Client: What is the target?

Consultant: A DUF255 domain-containing protein from Flavobacterium, possibly just one domain of it. The site spans helices, strands and loops.

Client: The target sequence is: MKPFILILVFFFWAIPPGRAQLKTYTFEEAEKLAKDNPKPYFVFIHTSWCKYCQMMQKTTLQNTEIITLLNDHFYFIAFDAESKTTIVFHDKAFPFQASGYHELAYVLGQMERQLSFPVSCILNRNYEIVFQINRFLTTPELKVVLNKALQNH

The starting 71-residue minibinder is: GLSNKEKLKIYFEKFGNPISDKMLDMFSEEEKQQMLDFLKENPEPMPPQPPLLTKDGKPADSLEDVFFLAN

In silico complex, binder last:
């Protein structure tokens, strides 16, 4: 009997190069991980109806260099200001407020008695706010912010 | 035809929320196209953004003036 030659055909699925995905954490998840691997927190405060938030998510926050910087060096937290859950962060409980925005959104995002979105807020490992802005940030702007935050630590 | 930069500039000016040439030049051509695609899908006017302010509530010249712990 002649030997049967089994030809293995490898299906190379032309998998498009996967874009890096931005890792997101809750406040509790990030804080738990920070016990063993301290990193600054980047809190992106948004609402579902905020057009500048949506635009930033679809442009700046899709940029590969931005995603790499955030994934490698920060705990990135996408925080819906209309969240209705109690959040525990830095040994304090922050409840939802009946006025429509979460109390922690006011604590981290209120500037000049105004809370407007998006807010980008960076906290260092000691829970100190080192950067806070209530505007859309372009990719070059956010790169400057992230690099400066990392140089200061 | 109009460039993506010119299209975006016209859009923002139409709704009384002008965007500077400097800011538009910060976006890549891919990002400008992503912005245009978003605006086509979301036709409502963009609200004005708040001014860039320092910790003391004064106009900031740059993002570096916004950092709280930087000297």
């Amino acid at each position: 009997m002649k030997p049967f030659i089994l030809i293995l055909v490898f299906f190379f699925w032309a998998i498009p190069p996967g874009r890096a995905q931005l890792k997101t954490y809750t406040f509790e998840e990030a804080e738990k991980l920070a016990k063993d691997n301290p990193k600054p927190y980047f809190v992106f405060i948004h609402t579902s109806w905020c057009k500048y938030c949506q635009m930033m998510q679809k442009t700046t926050l899709q940029n590969t260099e931005i995603i790499t910087l955030l994934n490698d060096h920060f705990y990135f937290i996408a925080f819906d200001a209309e969240s209705k859950t109690t959040i525990v962060f830095h040994d304090k409980a922050f409840p939802f407020q009946a006025s429509g925005y979460h109390e922690l959104a006011y604590v981290l995002g209120q500037m000049e008695r105004q809370l407007s979105f998006p807010v980008s807020c960076i906290l260092n490992r000691n829970y100190e706010i080192v950067f806070q802005i209530n505007r859309f940030l372009t990719t070059p702007e956010l790169k400057v912010v992230l690099n400066k935050a990392l140089q200061n630590h | 035809g109009l460039s993506n930069k010119e299209k975006l500039k016209i859009y923002f000016e139409k709704f009384g929320n002008p965007i500077s040439d400097k800011m538009l030049d910060m976006f890549s051509e891919e990002e400008k196209q992503q912005m245009l695609d978003f605006l086509k899908e979301n036709p409502e006017p963009m609200p004005p953004q708040p001014p860039l302010l320092t910790k003391d509530g004064k106009p900031a010249d740059s993002l570096e003036d916004v950092f709280f712990l930087a000297n």

Consultant: Every structure and every gain, loss or tie here is computed, not measured. Substituted residues are the binder's, and the partners they touch are the target's.

Client: In helix 2, M26 packs on P140 and E141; in helix 3, E30 forms a salt bridge with R19. Where does the M26K, E30D variant land relative to the start?

Consultant: On par, by prediction, so the start remains the baseline. K26 keeps only P140 and D30 has no steady partner, suggesting the bridge is dispensable.

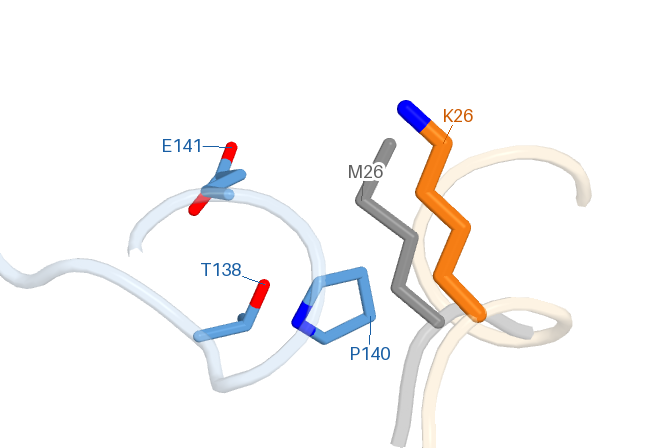
M26K near target T138, P140 and E141, with the old side chain gray, the new orange and target residues blue. Dashes in these pictures mark polar contacts in a single prediction; the text goes by what most predictions agree on, which may be fewer bonds.

Client: Loop residue F27 rests on F136 and T138. F27L: keep, cut or indifferent?

Consultant: Keep; predicted binding improves greatly. L27 touches T138 and P140, while binder M23 gains E141 and binder E31 engages T139 more fully. The smaller side chain may let this region seat better.

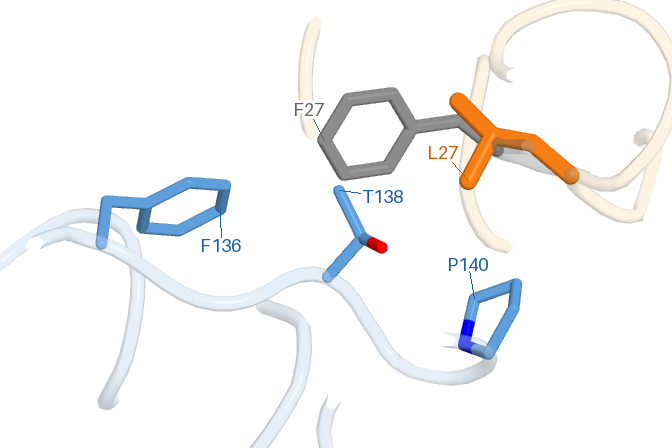
F27L with target F136, T138 and P140.

Client: F38 in helix 3 lies against K51, Q54, M55 and K58, and loop residue M46 against K51 and Y52. Would F38L with M46H tighten or loosen the grip?

Consultant: Loosen it sharply, the predictions say, with no reliable pose emerging. Losing the broad ring may matter, but either substitution could be responsible.

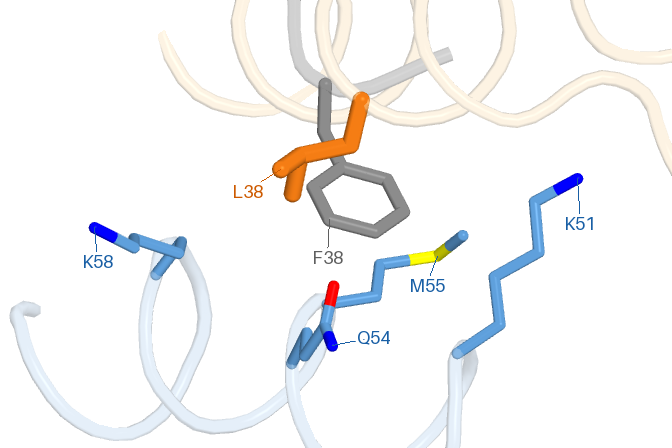
F38L with target K51, Q54, M55 and K58.

Client: Q34 in helix 3 touches T59, and loop residue L52 touches I133 and R135. Would swapping the baseline for Q34R, L52F be an improvement?

Consultant: No, the predicted change is lateral. R34 adds Q62, and F52 adds L137 and E141, but binder L27 and E31 each lose a contact, perhaps offsetting that.

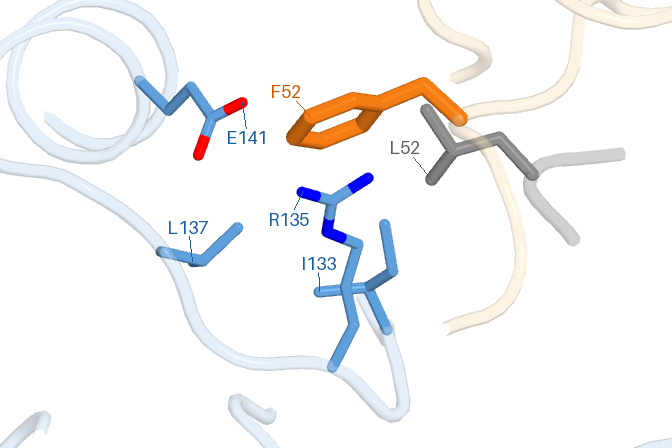
L52F with target I133, R135, L137 and E141.

Client: M23 in helix 2 meets T138 and E141, and loop residue L63 meets E141. What are M23R and L63I likely to do?

Consultant: Enhance predicted binding, so both enter the baseline. R23 forms a salt bridge with E141, despite the like charge of target R135 nearby, and I63 extends to V144 and V145. Charge pairing and hydrophobic packing could both contribute.

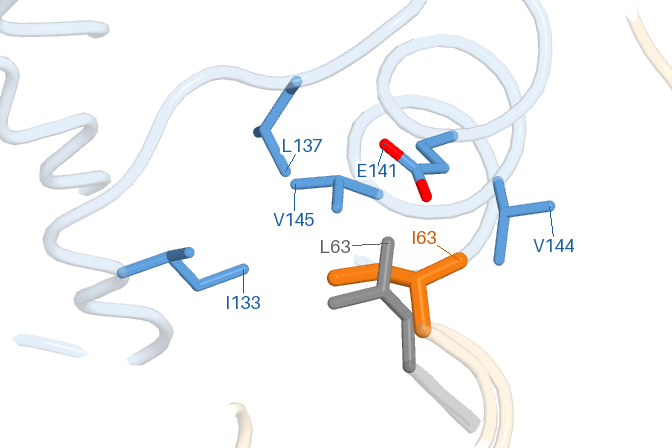
L63I with target I133, L137, E141, V144 and V145.

Client: M26 now touches only P140. Where does M26K alone land?

Consultant: Level with the baseline in the predictions. Lysine still meets P140, probably because its carbon chain can stand in for methionine's.

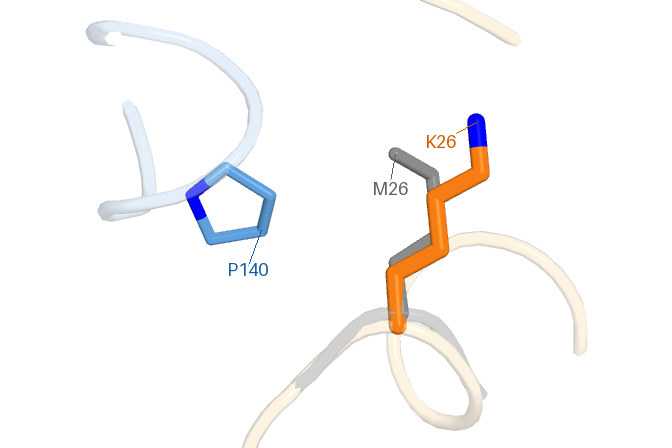
M26K with target P140.

Client: Loop residue Q49 packs on Y52, R135 and F136 and hydrogen-bonds to F136's backbone. I63 covers E141, V144 and V145. Your call on Q49N with I63L?

Consultant: Cut; computed binding worsens. N49 bonds to the backbones of F117 and F136 but packs only on Y52, while L63 trades both valines for L137. Either packing loss could explain it.

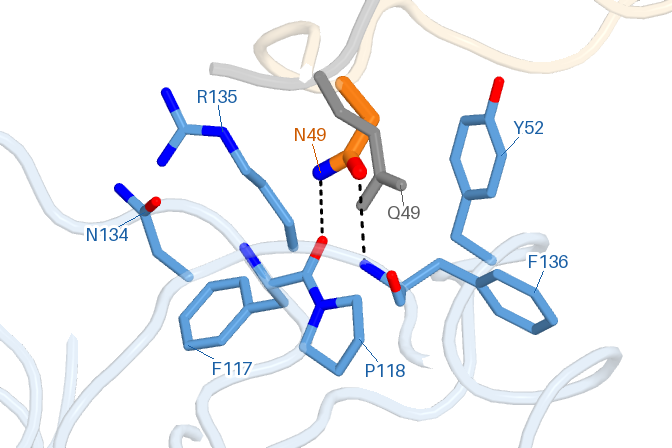
Q49N with target Y52, F117, R135 and F136.

Client: Q34 sits against T59. Would Q34L tighten or loosen the grip?

Consultant: Neither, as modelled. Leucine touches the same threonine, so the amide seems unnecessary.

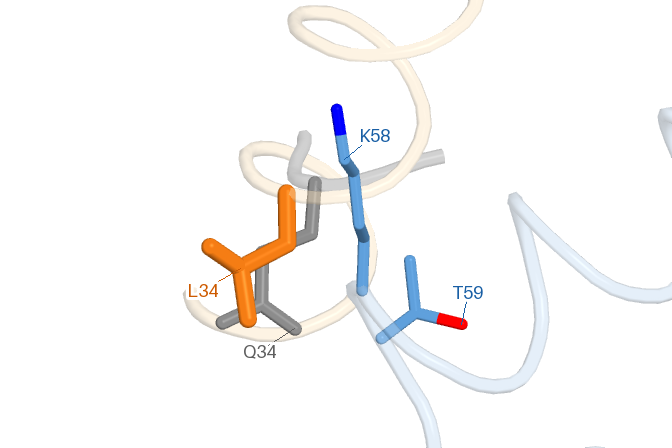
Q34L with target K58 and T59.

Client: In the tail, L69 grazes I129 and V130, and N71 has no steady partner. Would L69F with N71F improve on the baseline?

Consultant: No, a sideways move is predicted. F69 rests on V130 and F71 on N152, but these peripheral contacts apparently add little.

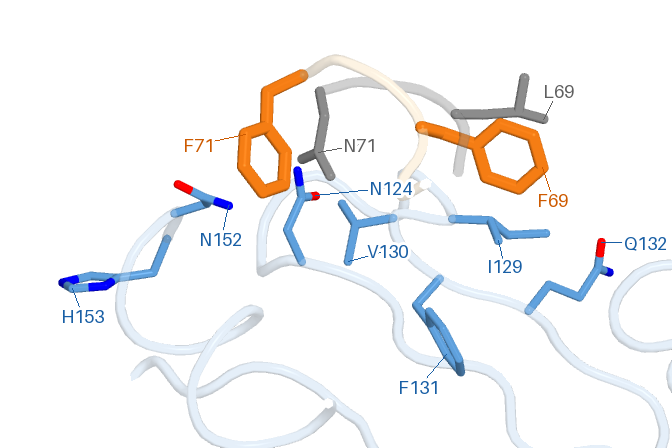
L69F and N71F with target I129, V130 and N152.

Client: R23 pairs with E141, and I63 packs on E141, V144 and V145. What should R23E with I63K do?

Consultant: Greatly diminish predicted binding. E23 puts a negative charge beside E141, and K63 retains only V144. Repulsion and poorer hydrophobic packing are both plausible causes.

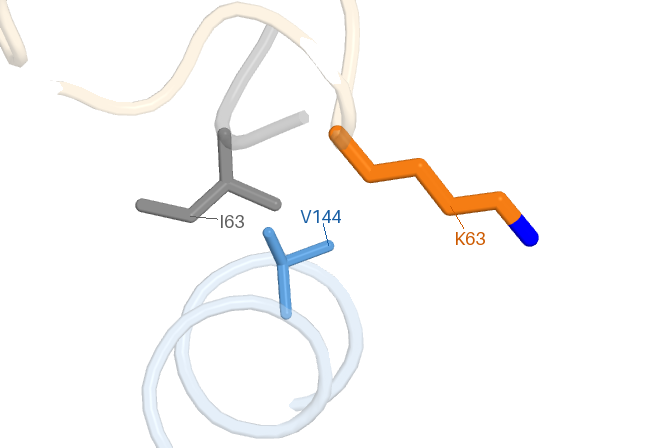
I63K with target V144, the old binder laid onto the new pose.

Client: L69 only brushes I129 and V130. Where does L69M land?

Consultant: About even, computationally. M69 reaches V130 and N152, yet the position again seems tolerant.

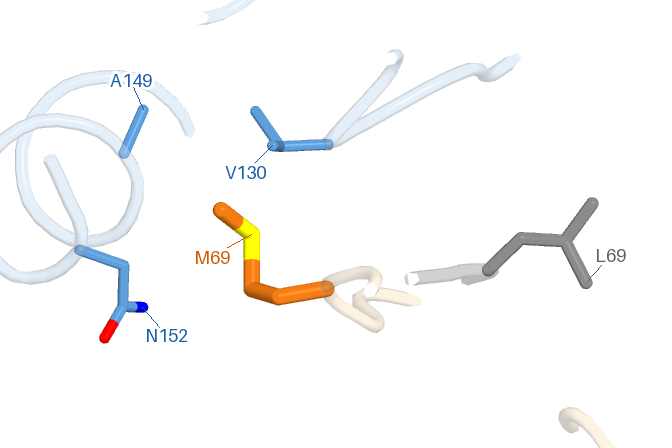
L69M with target V130, A149 and N152, the old binder laid onto the new pose.

Client: F38 spans K51, Q54, M55 and K58. Keep or cut F38Y?

Consultant: Indifferent; predicted binding is flat, so F38 stays. Tyrosine preserves the packing and adds hydrogen bonds to Q54 and K51's backbone. These may merely repay the cost of taking the hydroxyl out of water.

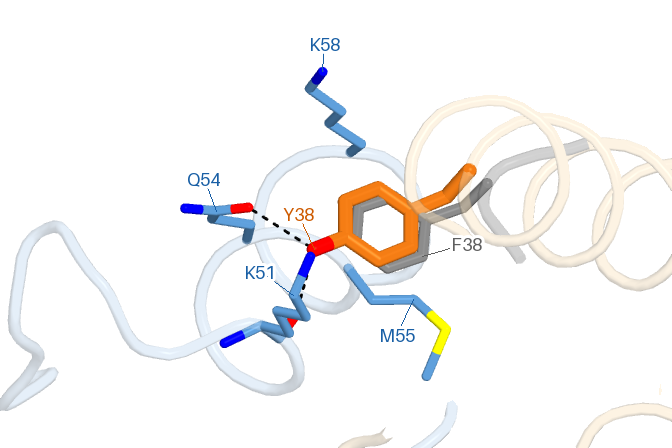
F38Y with target K51, Q54, M55 and K58.

Client: E31 in helix 3 packs on T139 and hydrogen-bonds to its side chain and backbone. Loop residue E44 forms a salt bridge with K51. Would E31K with E44M tighten or loosen things?

Consultant: A much looser grip is predicted, with no dependable pose. Lysine cannot accept hydrogen bonds as glutamate does, and methionine cannot form a salt bridge; either loss may be responsible.

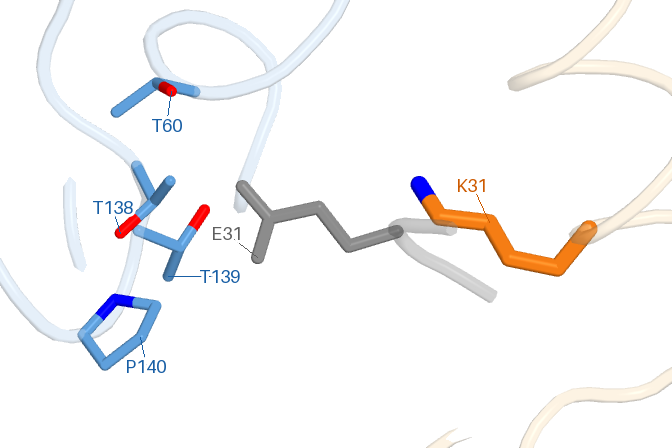
E31K with target T60, T138, T139 and P140, the variant laid onto the earlier design's pose.

Client: In the loops, N17 hydrogen-bonds to Y52 and P47 skims it. Would N17Q with P47Y be an improvement?

Consultant: No, the prediction is a tie. Q17 keeps the bond and Y47 reaches W49, but binder P50 loses its backbone bond to R135, possibly cancelling any gain.

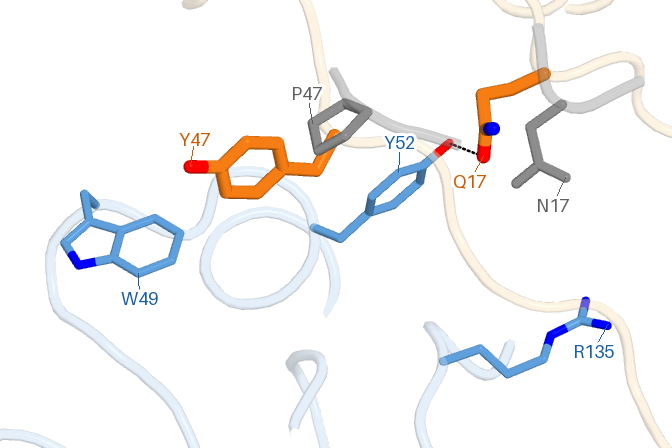
N17Q and P47Y with target W49, Y52 and R135.

Client: M26 touches P140, and M46 touches K51 and Y52. What is M26K with M46Q likely to do?

Consultant: Strengthen predicted binding, and both join the baseline. Each keeps its partners, while binder F15 gains Y52, M35 gains T138, and N42 hydrogen-bonds to K51. M26K alone was neutral, which points to M46Q or the combination. A polar amide may suit the lysine and tyrosine better.

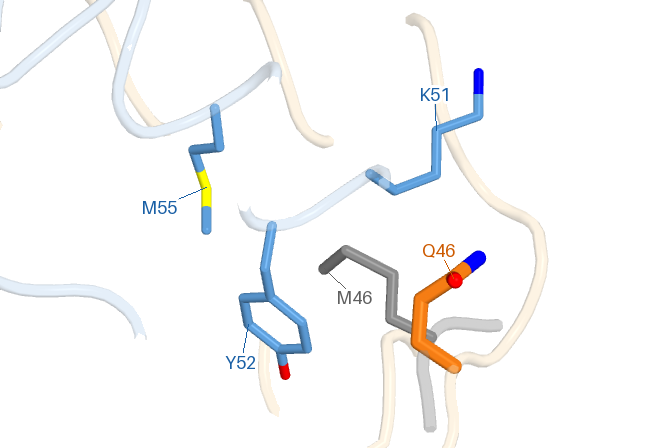
M46Q with target K51, Y52 and M55.

Client: Q49 holds Y52, R135 and F136, and loop residue P51 barely reaches R135. Where does Q49M with P51I land?

Consultant: Far below the baseline, by prediction. M49 loses R135 and the bond to F136's backbone, and I51 finds no steady partner. The missing amide may hurt, as may losing proline's rigidity.

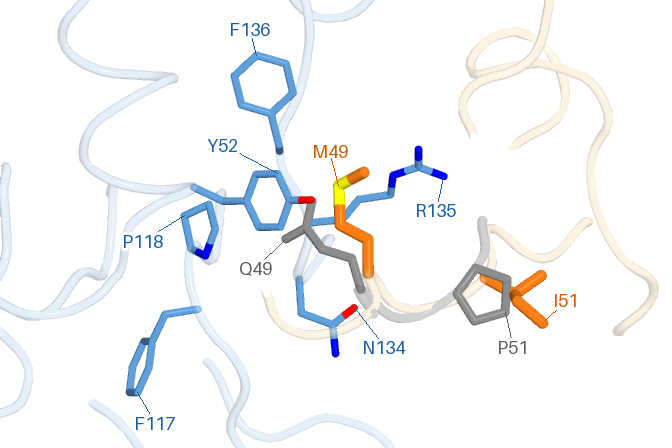
Q49M and P51I with target Y52, R135 and F136.

Client: Q49 has those same partners, and A70 in the tail touches V130. Your call on Q49N with A70K?

Consultant: Cut; modelled binding falls steeply. K70 adds a salt bridge with E128, but N49 keeps only R135, and binder F68 loses A149. Asparagine may be too short to span glutamine's partners, though its effect is not isolated.

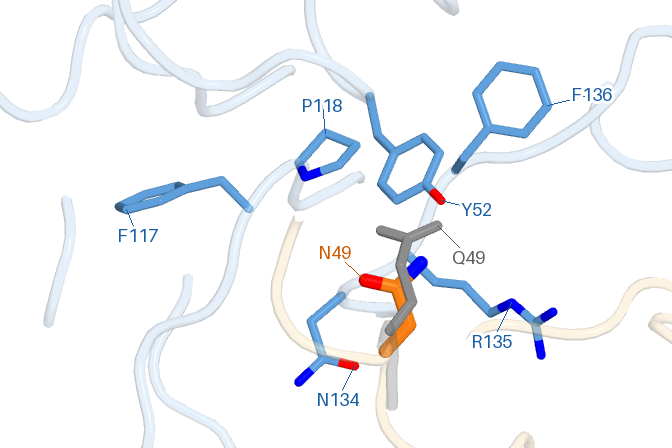
Q49N with target Y52, R135 and F136.

Client: Which design is best overall?

Consultant: The one carrying M23R, M26K, F27L, M46Q and L63I, predicted to bind far better than the start: GLSNKEKLKIYFEKFGNPISDKRLDKLSEEEKQQMLDFLKENPEPQPPQPPLLTKDGKPADSIEDVFFLAN

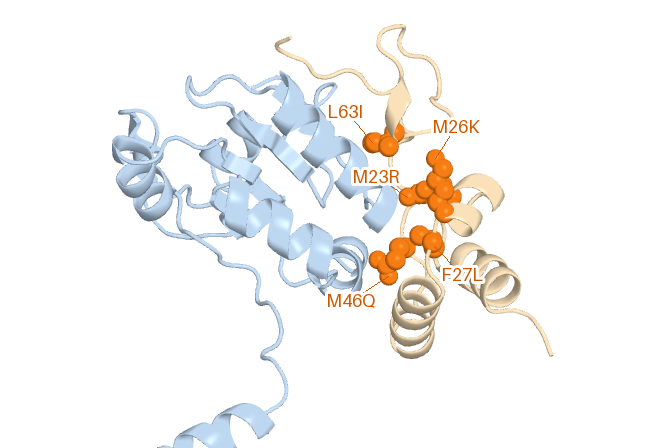
The final complex, target pale blue and binder pale orange, with side chains that differ from the start as orange spheres.

Client: What does this target want from a binder?

Consultant: The predictions most clearly favor leucine over phenylalanine at binder position 27, against T138 and P140. They also favor an aromatic ring at 38 across the K51 to K58 helix, glutamine at 46 beside K51 and Y52, and glutamine at 49 bonding to F136's backbone. Glutamate at 31 suits T139, arginine at 23 suits E141, and isoleucine at 63 suits V144 and V145. Much of this evidence comes from paired substitutions, so individual credit is uncertain.

Binder positions 26, 34 and 69 look tolerant, and extra tail contacts bring no predicted gain. The predictions argue against negative charge beside target E141, lysine at 31 or 63, shrinking the side chain at 38, and shortening Q49 or removing its amide.